Engineer: How does a small protein grip a surface rich in lysine and arginine, whose charged tips favor water, with only a few valines, a proline and a tyrosine as greasy footholds? That is the problem at this site on 60S ribosomal protein L22 from unclassified Candidatus Bathyarchaeota.

The target sequence, possibly one domain, is MQSLIIEISELRDRDGDQKVKDLTDFLKDRVKAKINVSGTGITLRYEEGRAPSKAYLRVLLRKFLHKAELKEQFRVISGKENTFIIKERKRVELEEE

The starting minibinder is QNFVELSPEKLEQYKDKRPILRRILRYWQNDEFEKGERLKKRFAEENGYSIQEVEALFFLFGQ

In silico complex, binder last:
Amino acid sequence: MQSLIIEISELRDRDGDQKVKDLTDFLKDRVKAKINVSGTGITLRYEEGRAPSKAYLRVLLRKFLHKAELKEQFRVISGKENTFIIKERKRVELEEE
Amino acid sequence: QNFVELSPEKLEQYKDKRPILRRILRYWQNDEFEKGERLKKRFAEENGYSIQEVEALFFLFGQ
């Protein structure tokens, strides 16, 4: 059994549990995996040999952000091996130009 | 609404569909999400796939 982690603590903190549920529902229709939700992340558990590529999962996460109109607030970054992070974007400030 | 398994007949069709699936995926990779969605919808209609079946094809293609 392989697993992949999507860290969602910032998503939950900003937009609440419903948005985490929306992401989970989006994934349930698009991947064959056991999905467990914790306070900090979503764990996808795959049967051996049935995992999506990391590149494909990144596409799915970016599609979700687009569909949910969250691209302005979040981006997907790679964490350590088999981990993605849905990371809140910094606001542009005068000193950060 | 959960992931669906493809029938053997539709799995056999998959081999001929790889070029169009790659084109759709490339749109999504390049943030051209609406173009990718329009082409995905057309693909589903032309081939008689449900939306869930198309998602299963992309899961298979993206392994």
């Amino acid at each position: 059994m392989q697993s992949l982690i999507i860290e969602i603590s910032e998503l939950r903190d900003r937009d609440g549990d419903q948005k985490v549920k929306d992401l989970t529902d989006f994934l349930k229709d698009r991947v064959k995996a056991k999905i467990n939700v914790s306070g900090t992340g979503i764990t996808l558990r795959y049967e051996e040999g049935r995992a999506p590529s990391k590149a494909y999962l990144r596409v799915l996460l970016r599609k979700f952000l687009h569909k949910a109109e969250l691209k302005e607030q979040f981006r997907v970054i790679s964490g350590k091996e088999n981990t993605f992070i849905i990371k809140e974007r910094k606001r542009v400030e005068l000193e950060e130009e | 609404q959960n992931f669906v398994e493809l029938s053997p007949e539709k799995l056999e069709q998959y081999k001929d569909k790889r070029p169009i699936l790659r084109r759709i995926l490339r749109y999504w990779q390049n943030d051209e999400f609406e173009k990718g969605e329009r082409l995905k919808k057309r693909f589903a209609e032309e081939n008689g796939y449900s939306i869930q079946e198309v998602e299963a094809l992309f899961f298979l293609f993206g392994q």

Analyst: Every structure and outcome here is computed by a prediction model, with nothing measured in a lab. Initially, binder Phe3 and Phe59 cover the target's Val31 and Lys32. Binder Leu25 and Trp28, on the first helix, meet target Val59, while Phe33, on the second, lies against target Arg62, Lys63 and His66. Salt bridges surround these patches. Each candidate is compared with the parent, the best design so far.

Engineer: What does E5H+F33N+E55Y+F58M do?

Analyst: It ranks far worse, with no reliable pose. The parent's Glu5 and Glu55 pair with target Lys32 and Arg30, and both charges go, along with the rings of binder Phe33 and Phe58. The four effects cannot be separated.

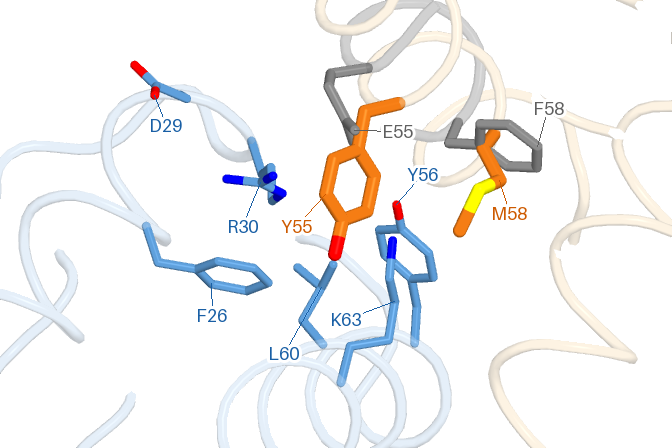
E55Y and F58M overlaid on the parent's pose near target Arg30 and Tyr56, with old side chains gray, new ones orange and target residues blue. These views use one predicted model apiece and draw its polar contacts as dashes; the discussion ignores those that don't recur across predictions.

Engineer: And L25M+G62A?

Analyst: Predicted affinity increases, making this the parent. Binder Met25 touches target Tyr56 and Val59, as leucine did. On the third helix, Ala62 keeps a backbone hydrogen bond with target Ser53 and adds packing against Pro52 and Tyr56. Its methyl may fill a gap and steady the helix, though Met25 could also contribute.

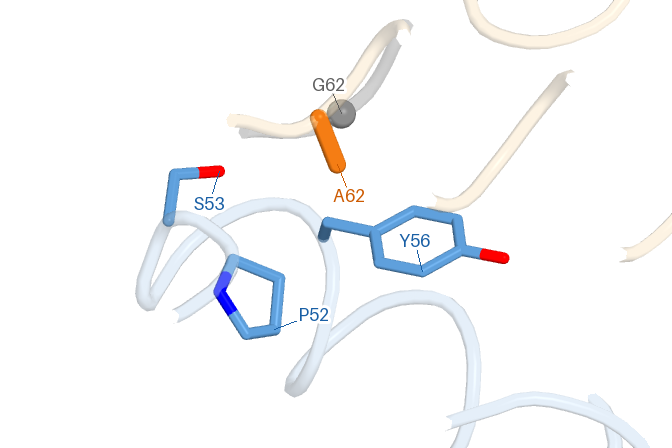
G62A beside target Pro52, Ser53 and Tyr56.

Engineer: How does D31G+E55Q fare?

Analyst: It ranks much lower, and the model cannot place it with confidence. Binder Asp31, in a loop, pairs with target Arg62 in the parent, and Glu55 with Arg30. Glutamine keeps glutamate's shape without its charge, so weaker attraction is plausible, but either mutation could be responsible.

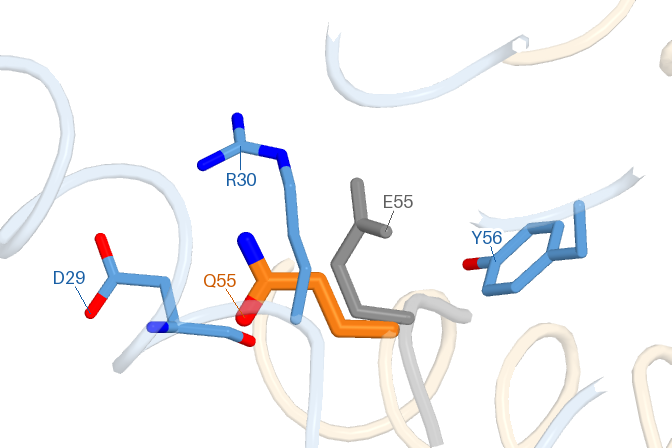
E55Q overlaid on the parent's pose near target Asp29, Arg30 and Tyr56.

Engineer: What about M25F+A62G?

Analyst: That ranks worse. Binder Phe25 reaches the same target residues as methionine, but Gly62 gives up the packing on Pro52 and Tyr56, and neighboring Gln63 loses target Arg50. This fits a useful methyl at 62, without isolating it.

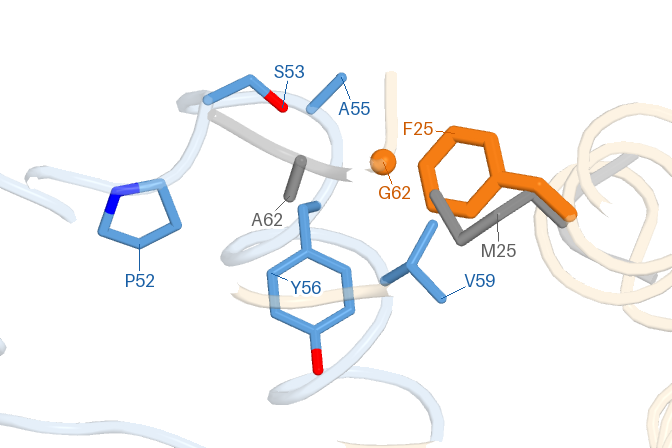
M25F and A62G around target Pro52, Ser53, Tyr56 and Val59.

Engineer: Suppose the mutations are F33Q+F58I?

Analyst: Predicted affinity decreases sharply, and no dependable pose emerges. The parent's Phe33 spans target Arg62, Lys63, His66 and Lys71, while its Phe58 touches only Tyr56. A ring can lie along the carbon stems of basic side chains, so I suspect the polar glutamine more.

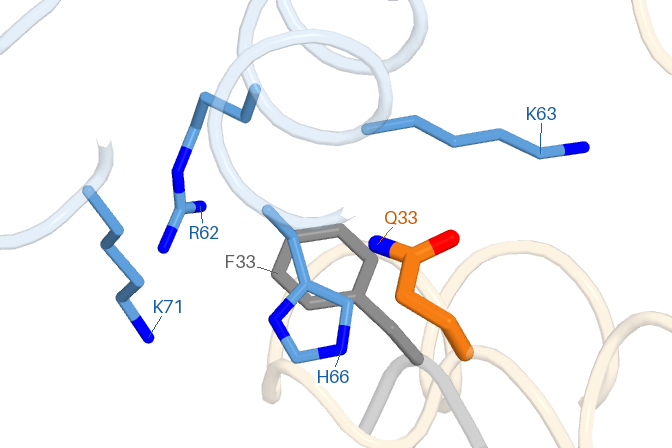
F33Q with target Arg62, Lys63, His66 and Lys71.

Engineer: Where does E37N+Q63R land?

Analyst: It ranks lower. Binder Glu37, on the second helix, bridges to target Lys63, which neutral asparagine only grazes. At the binder's tail, arginine loses glutamine's hydrogen bond to the backbone of target Arg50. Both mutations make the binder more positive, probably unhelpful against a basic surface.

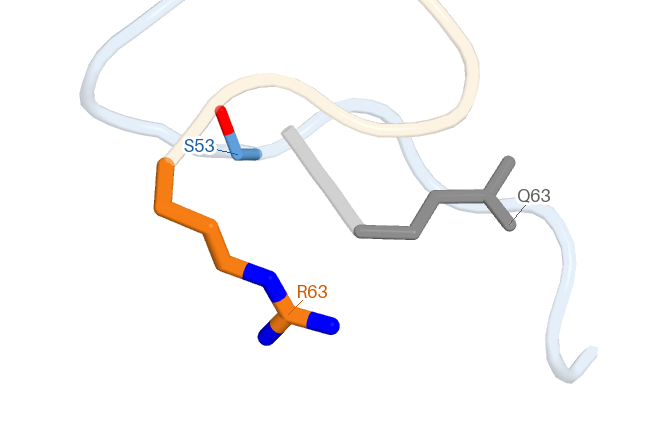
Q63R near target Ser53, with the old binder overlaid on the new pose.

Engineer: What happens with N30R+F58L?

Analyst: This pair is predicted to boost binding and is carried forward. The contacts don't explain why: binder position 30 has no lasting contact before or after, and Leu58 touches target Tyr56 less than phenylalanine did.

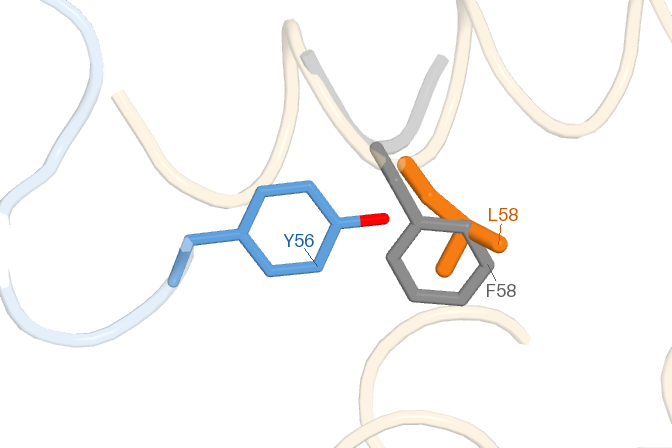
F58L beside target Tyr56.

Engineer: And F3L+F33V?

Analyst: It ranks far lower, without a trustworthy pose. The parent's Phe3, in the opening loop, covers target Arg30, Val31 and Lys32 and makes a backbone hydrogen bond with Lys28. Both replacements stay hydrophobic, so greasiness alone seems insufficient at one or both of binder positions 3 and 33.

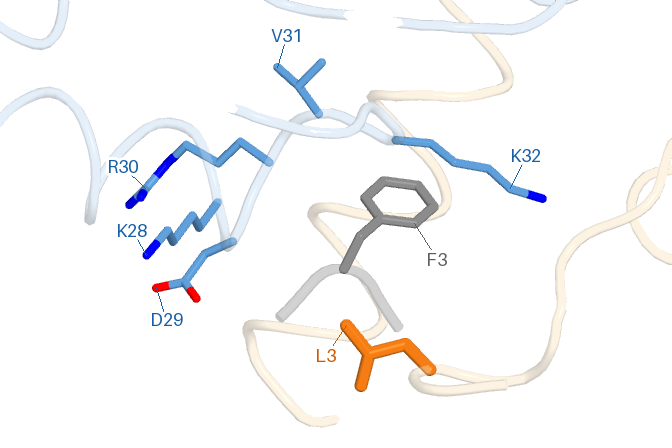
F3L overlaid on the parent's pose along target Lys28 through Lys32.

Engineer: What is the outcome of E55A+L58K?

Analyst: It is predicted to diminish binding greatly. Binder Ala55 is too short to replace glutamate's packing and salt bridge with target Arg30. Lys58, one helical turn away, only skims target Tyr56 and brings positive charge toward a basic site. Both may hurt.

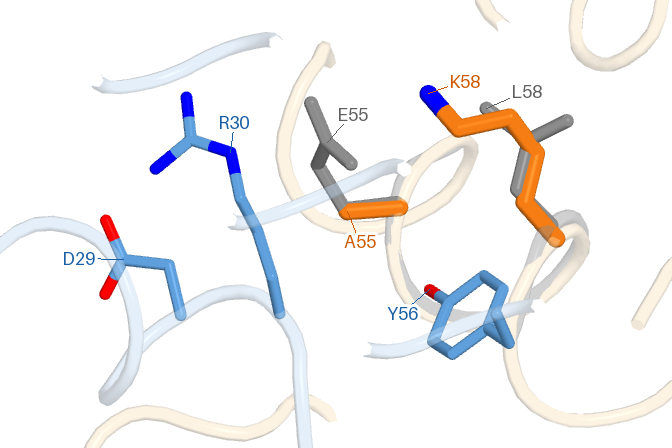
E55A and L58K near target Asp29, Arg30 and Tyr56.

Engineer: Does Q1E+D31H change anything?

Analyst: It ranks about level, so the parent stays. Binder Glu1 gains a salt bridge with target Lys28, and its hydrogen bond shifts from the backbone of Ala33 to that of Ile35. Binder His31 forfeits aspartate's bridges to target Arg62 and Lys71. The changes may cancel, or these pairings may matter little.

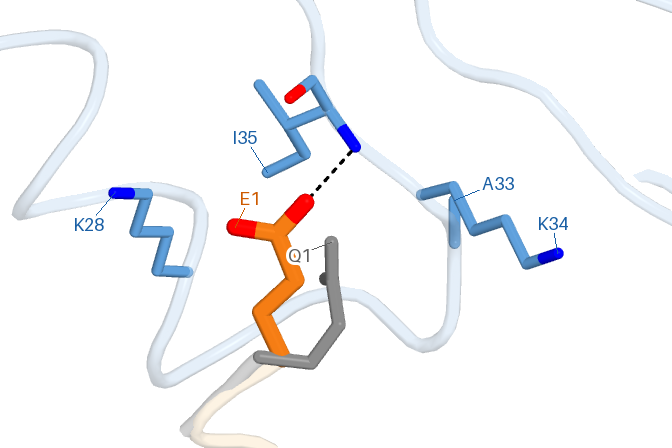
Q1E near target Lys28, Ala33, Lys34 and Ile35.

Engineer: How about F59L+A62W?

Analyst: That ranks much worse. The parent's Phe59, on the third helix, contacts target Val31, Lys32, Pro52 and Tyr56, and leucine no longer reaches Lys32. Binder Trp62 still rests on Tyr56 and gains a backbone hydrogen bond to Ser53. Leucine may underfill its space, or tryptophan may crowd the helix end.

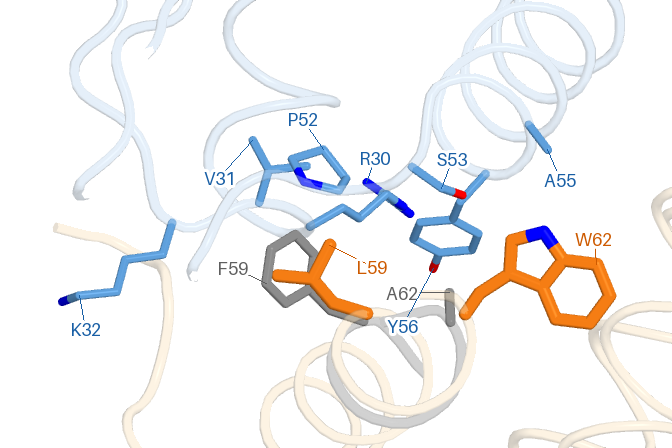
F59L and A62W among target Val31, Lys32, Pro52, Ser53 and Tyr56.

Engineer: What comes of M25Q+E37R+E55Y+F59L?

Analyst: Predicted affinity decreases steeply, leaving no credible pose. The mutations alter binder Met25 and Phe59, both against target Tyr56, and remove the acids facing Lys63 and Arg30. Binder Arg37 could even repel target Lys63, but no single cause stands out.

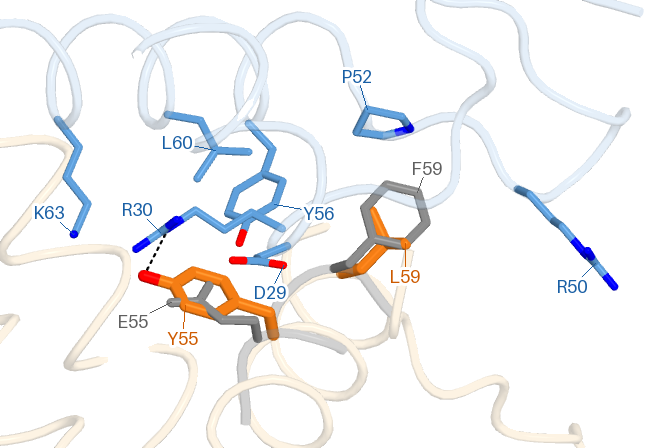
F59L and E55Y with target Arg30, Pro52 and Tyr56.

Engineer: And Q1L+F3Y+F33R+L58Y?

Analyst: This candidate ranks far worse, and it docks differently. Binder Tyr3 has no stable contact, and Arg33 lies on target Tyr56, away from the Arg62 and His66 patch that phenylalanine covered. Binder Tyr58 meets target Ala55, and Leu1 loses the bond to Ala33. Charge repulsion at 33 may contribute to the move.

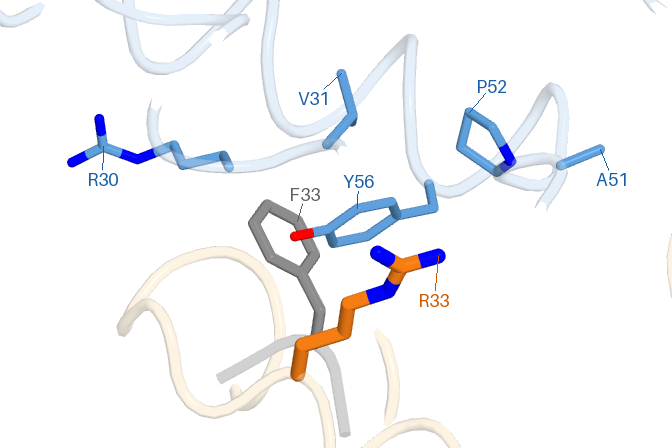
F33R near target Pro52 and Tyr56, with the old binder overlaid on the new pose.

Engineer: How does E12A+Q29M+D31G+E37D do?

Analyst: It ranks higher and becomes the parent. Binder Asp37 keeps the bridge to target Lys63 on a shorter arm. Gly31 abandons the bridges to target Arg62 and Lys71, so those look dispensable. Binder Ala12 stays off the interface and Met29 merely brushes it, while Trp28 gains packing on target Tyr56, and Glu34 on His66. Closer seating may explain the gain, though no one mutation earns the credit.

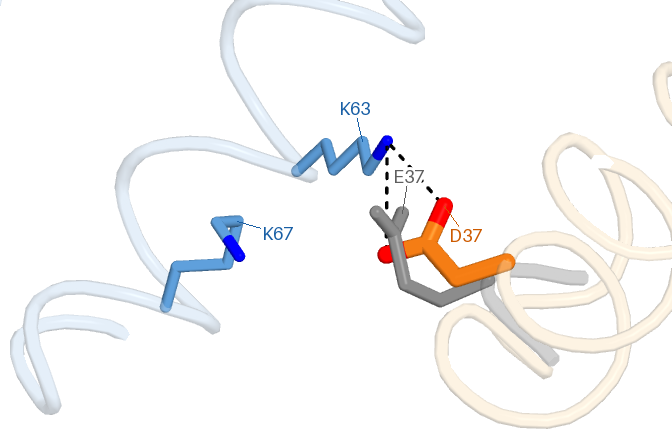
E37D beside target Lys63 and Lys67.

Engineer: What does M25F+V54A+L58I+F59Y give?

Analyst: Predicted affinity decreases. Binder Tyr59 keeps the ring's contacts and adds a hydrogen bond to the backbone of target Arg50, while Phe25 adds Val59. Binder positions 54 and 58 contribute little direct contact either way. However, binder Trp28 loses target Tyr56, and Glu55 stops packing on Arg30, so the additions may displace better contacts.

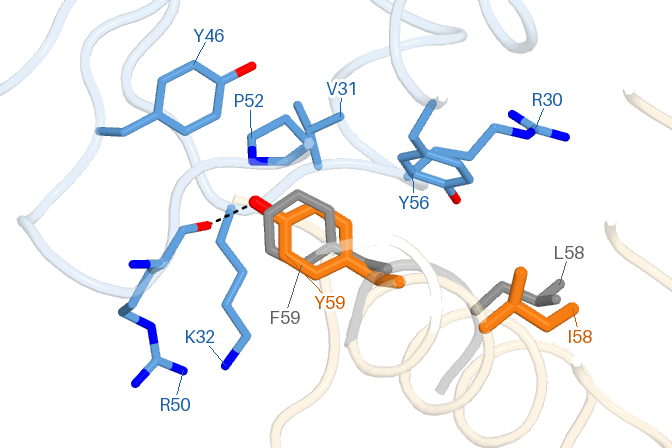
F59Y and L58I near target Val31, Arg50, Pro52 and Tyr56.

Engineer: And E55Y+L58V?

Analyst: Predicted affinity is about unchanged, and the parent is kept. Binder Tyr55 trades the salt bridge for a hydrogen bond to target Arg30, packing on it and Asp29, while Val58 settles against Tyr56. A charge at 55 is therefore not essential here, and the earlier candidates containing E55Y may have suffered from their other mutations.

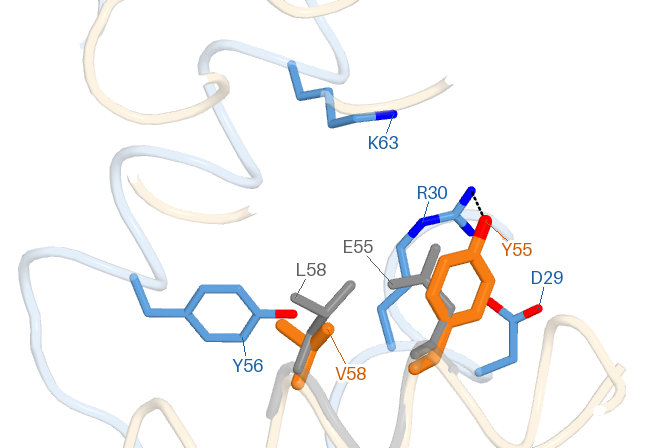
E55Y and L58V near target Asp29, Arg30 and Tyr56.

Engineer: What about E34D+L58E?

Analyst: It is predicted to diminish binding. Binder Asp34 keeps the hydrogen bond to target His66 but loses glutamate's packing there. Glu58 finds no salt bridge, and binder Trp28 slips off target Tyr56. Extra negative charge apparently offers little without a partner.

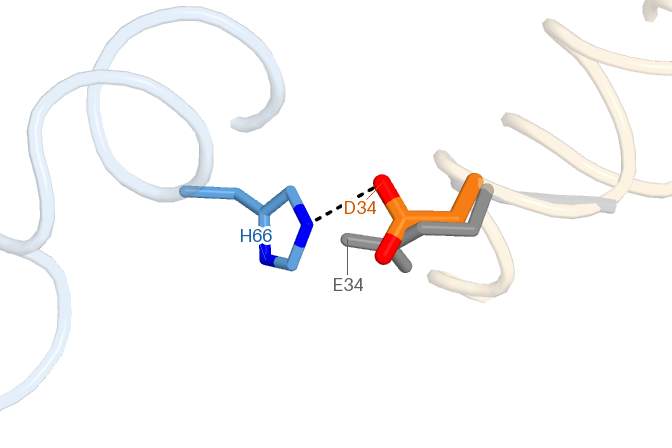
E34D beside target His66.

Engineer: And L58A+A62M?

Analyst: It ranks about the same and is not adopted. Binder Ala58 grazes target Tyr56, as leucine did. Met62 packs on that ring like alanine and adds a backbone hydrogen bond to Ser53. Both positions seem to allow some variation in size.

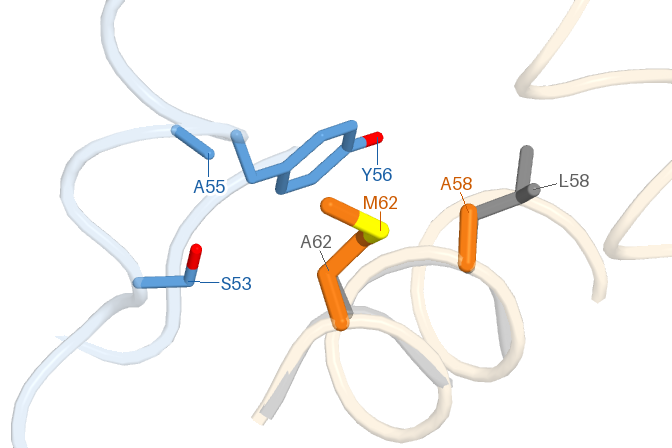
A62M and L58A near target Ser53, Ala55 and Tyr56.

Engineer: Which design is best overall?

Analyst: The one carrying E12A+L25M+Q29M+N30R+D31G+E37D+F58L+G62A, which ranks far better than the start and has a confidently predicted interface.

Its sequence is QNFVELSPEKLAQYKDKRPILRRIMRYWMRGEFEKGDRLKKRFAEENGYSIQEVEALLFLFAQ

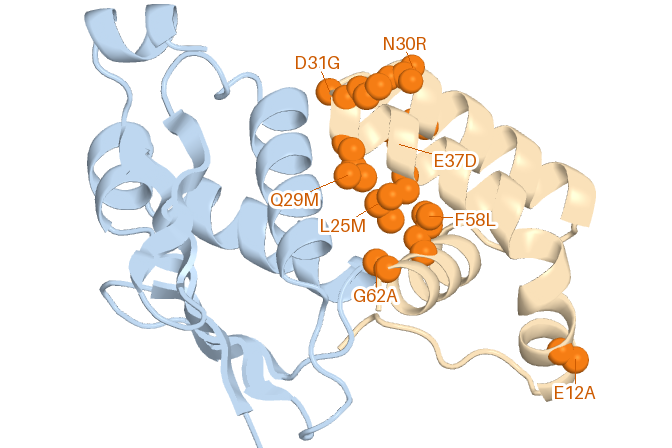
The whole complex, with the target pale blue, the binder pale orange and side chains that differ from the start as orange spheres.

Engineer: So what does this target want from a binder?

Analyst: The predictions favor aromatic anchors: binder Phe3 and Phe59 over target Val31 and Lys32, Trp28 against Tyr56, Val59 and Lys63, and Phe33 across Arg62, Lys63 and His66. Every candidate replacing Phe3, Phe33 or Phe59 ranks lower, though always with other mutations present. Around target Tyr56, they favor methionine at binder position 25, alanine or methionine at 62, and a modest nonpolar residue at 58.

They also favor polar groups with specific partners: an acid at binder position 37 for target Lys63, Glu34 for His66, and glutamate or tyrosine at 55 for Arg30. Binder Glu5 keeps its bridge to target Lys32, while the acid at binder position 31 can go. The changes to avoid, by these predictions, are shrinking the aromatic anchors, putting a charge at 58, and facing the target's lysines and arginines with more positive side chains.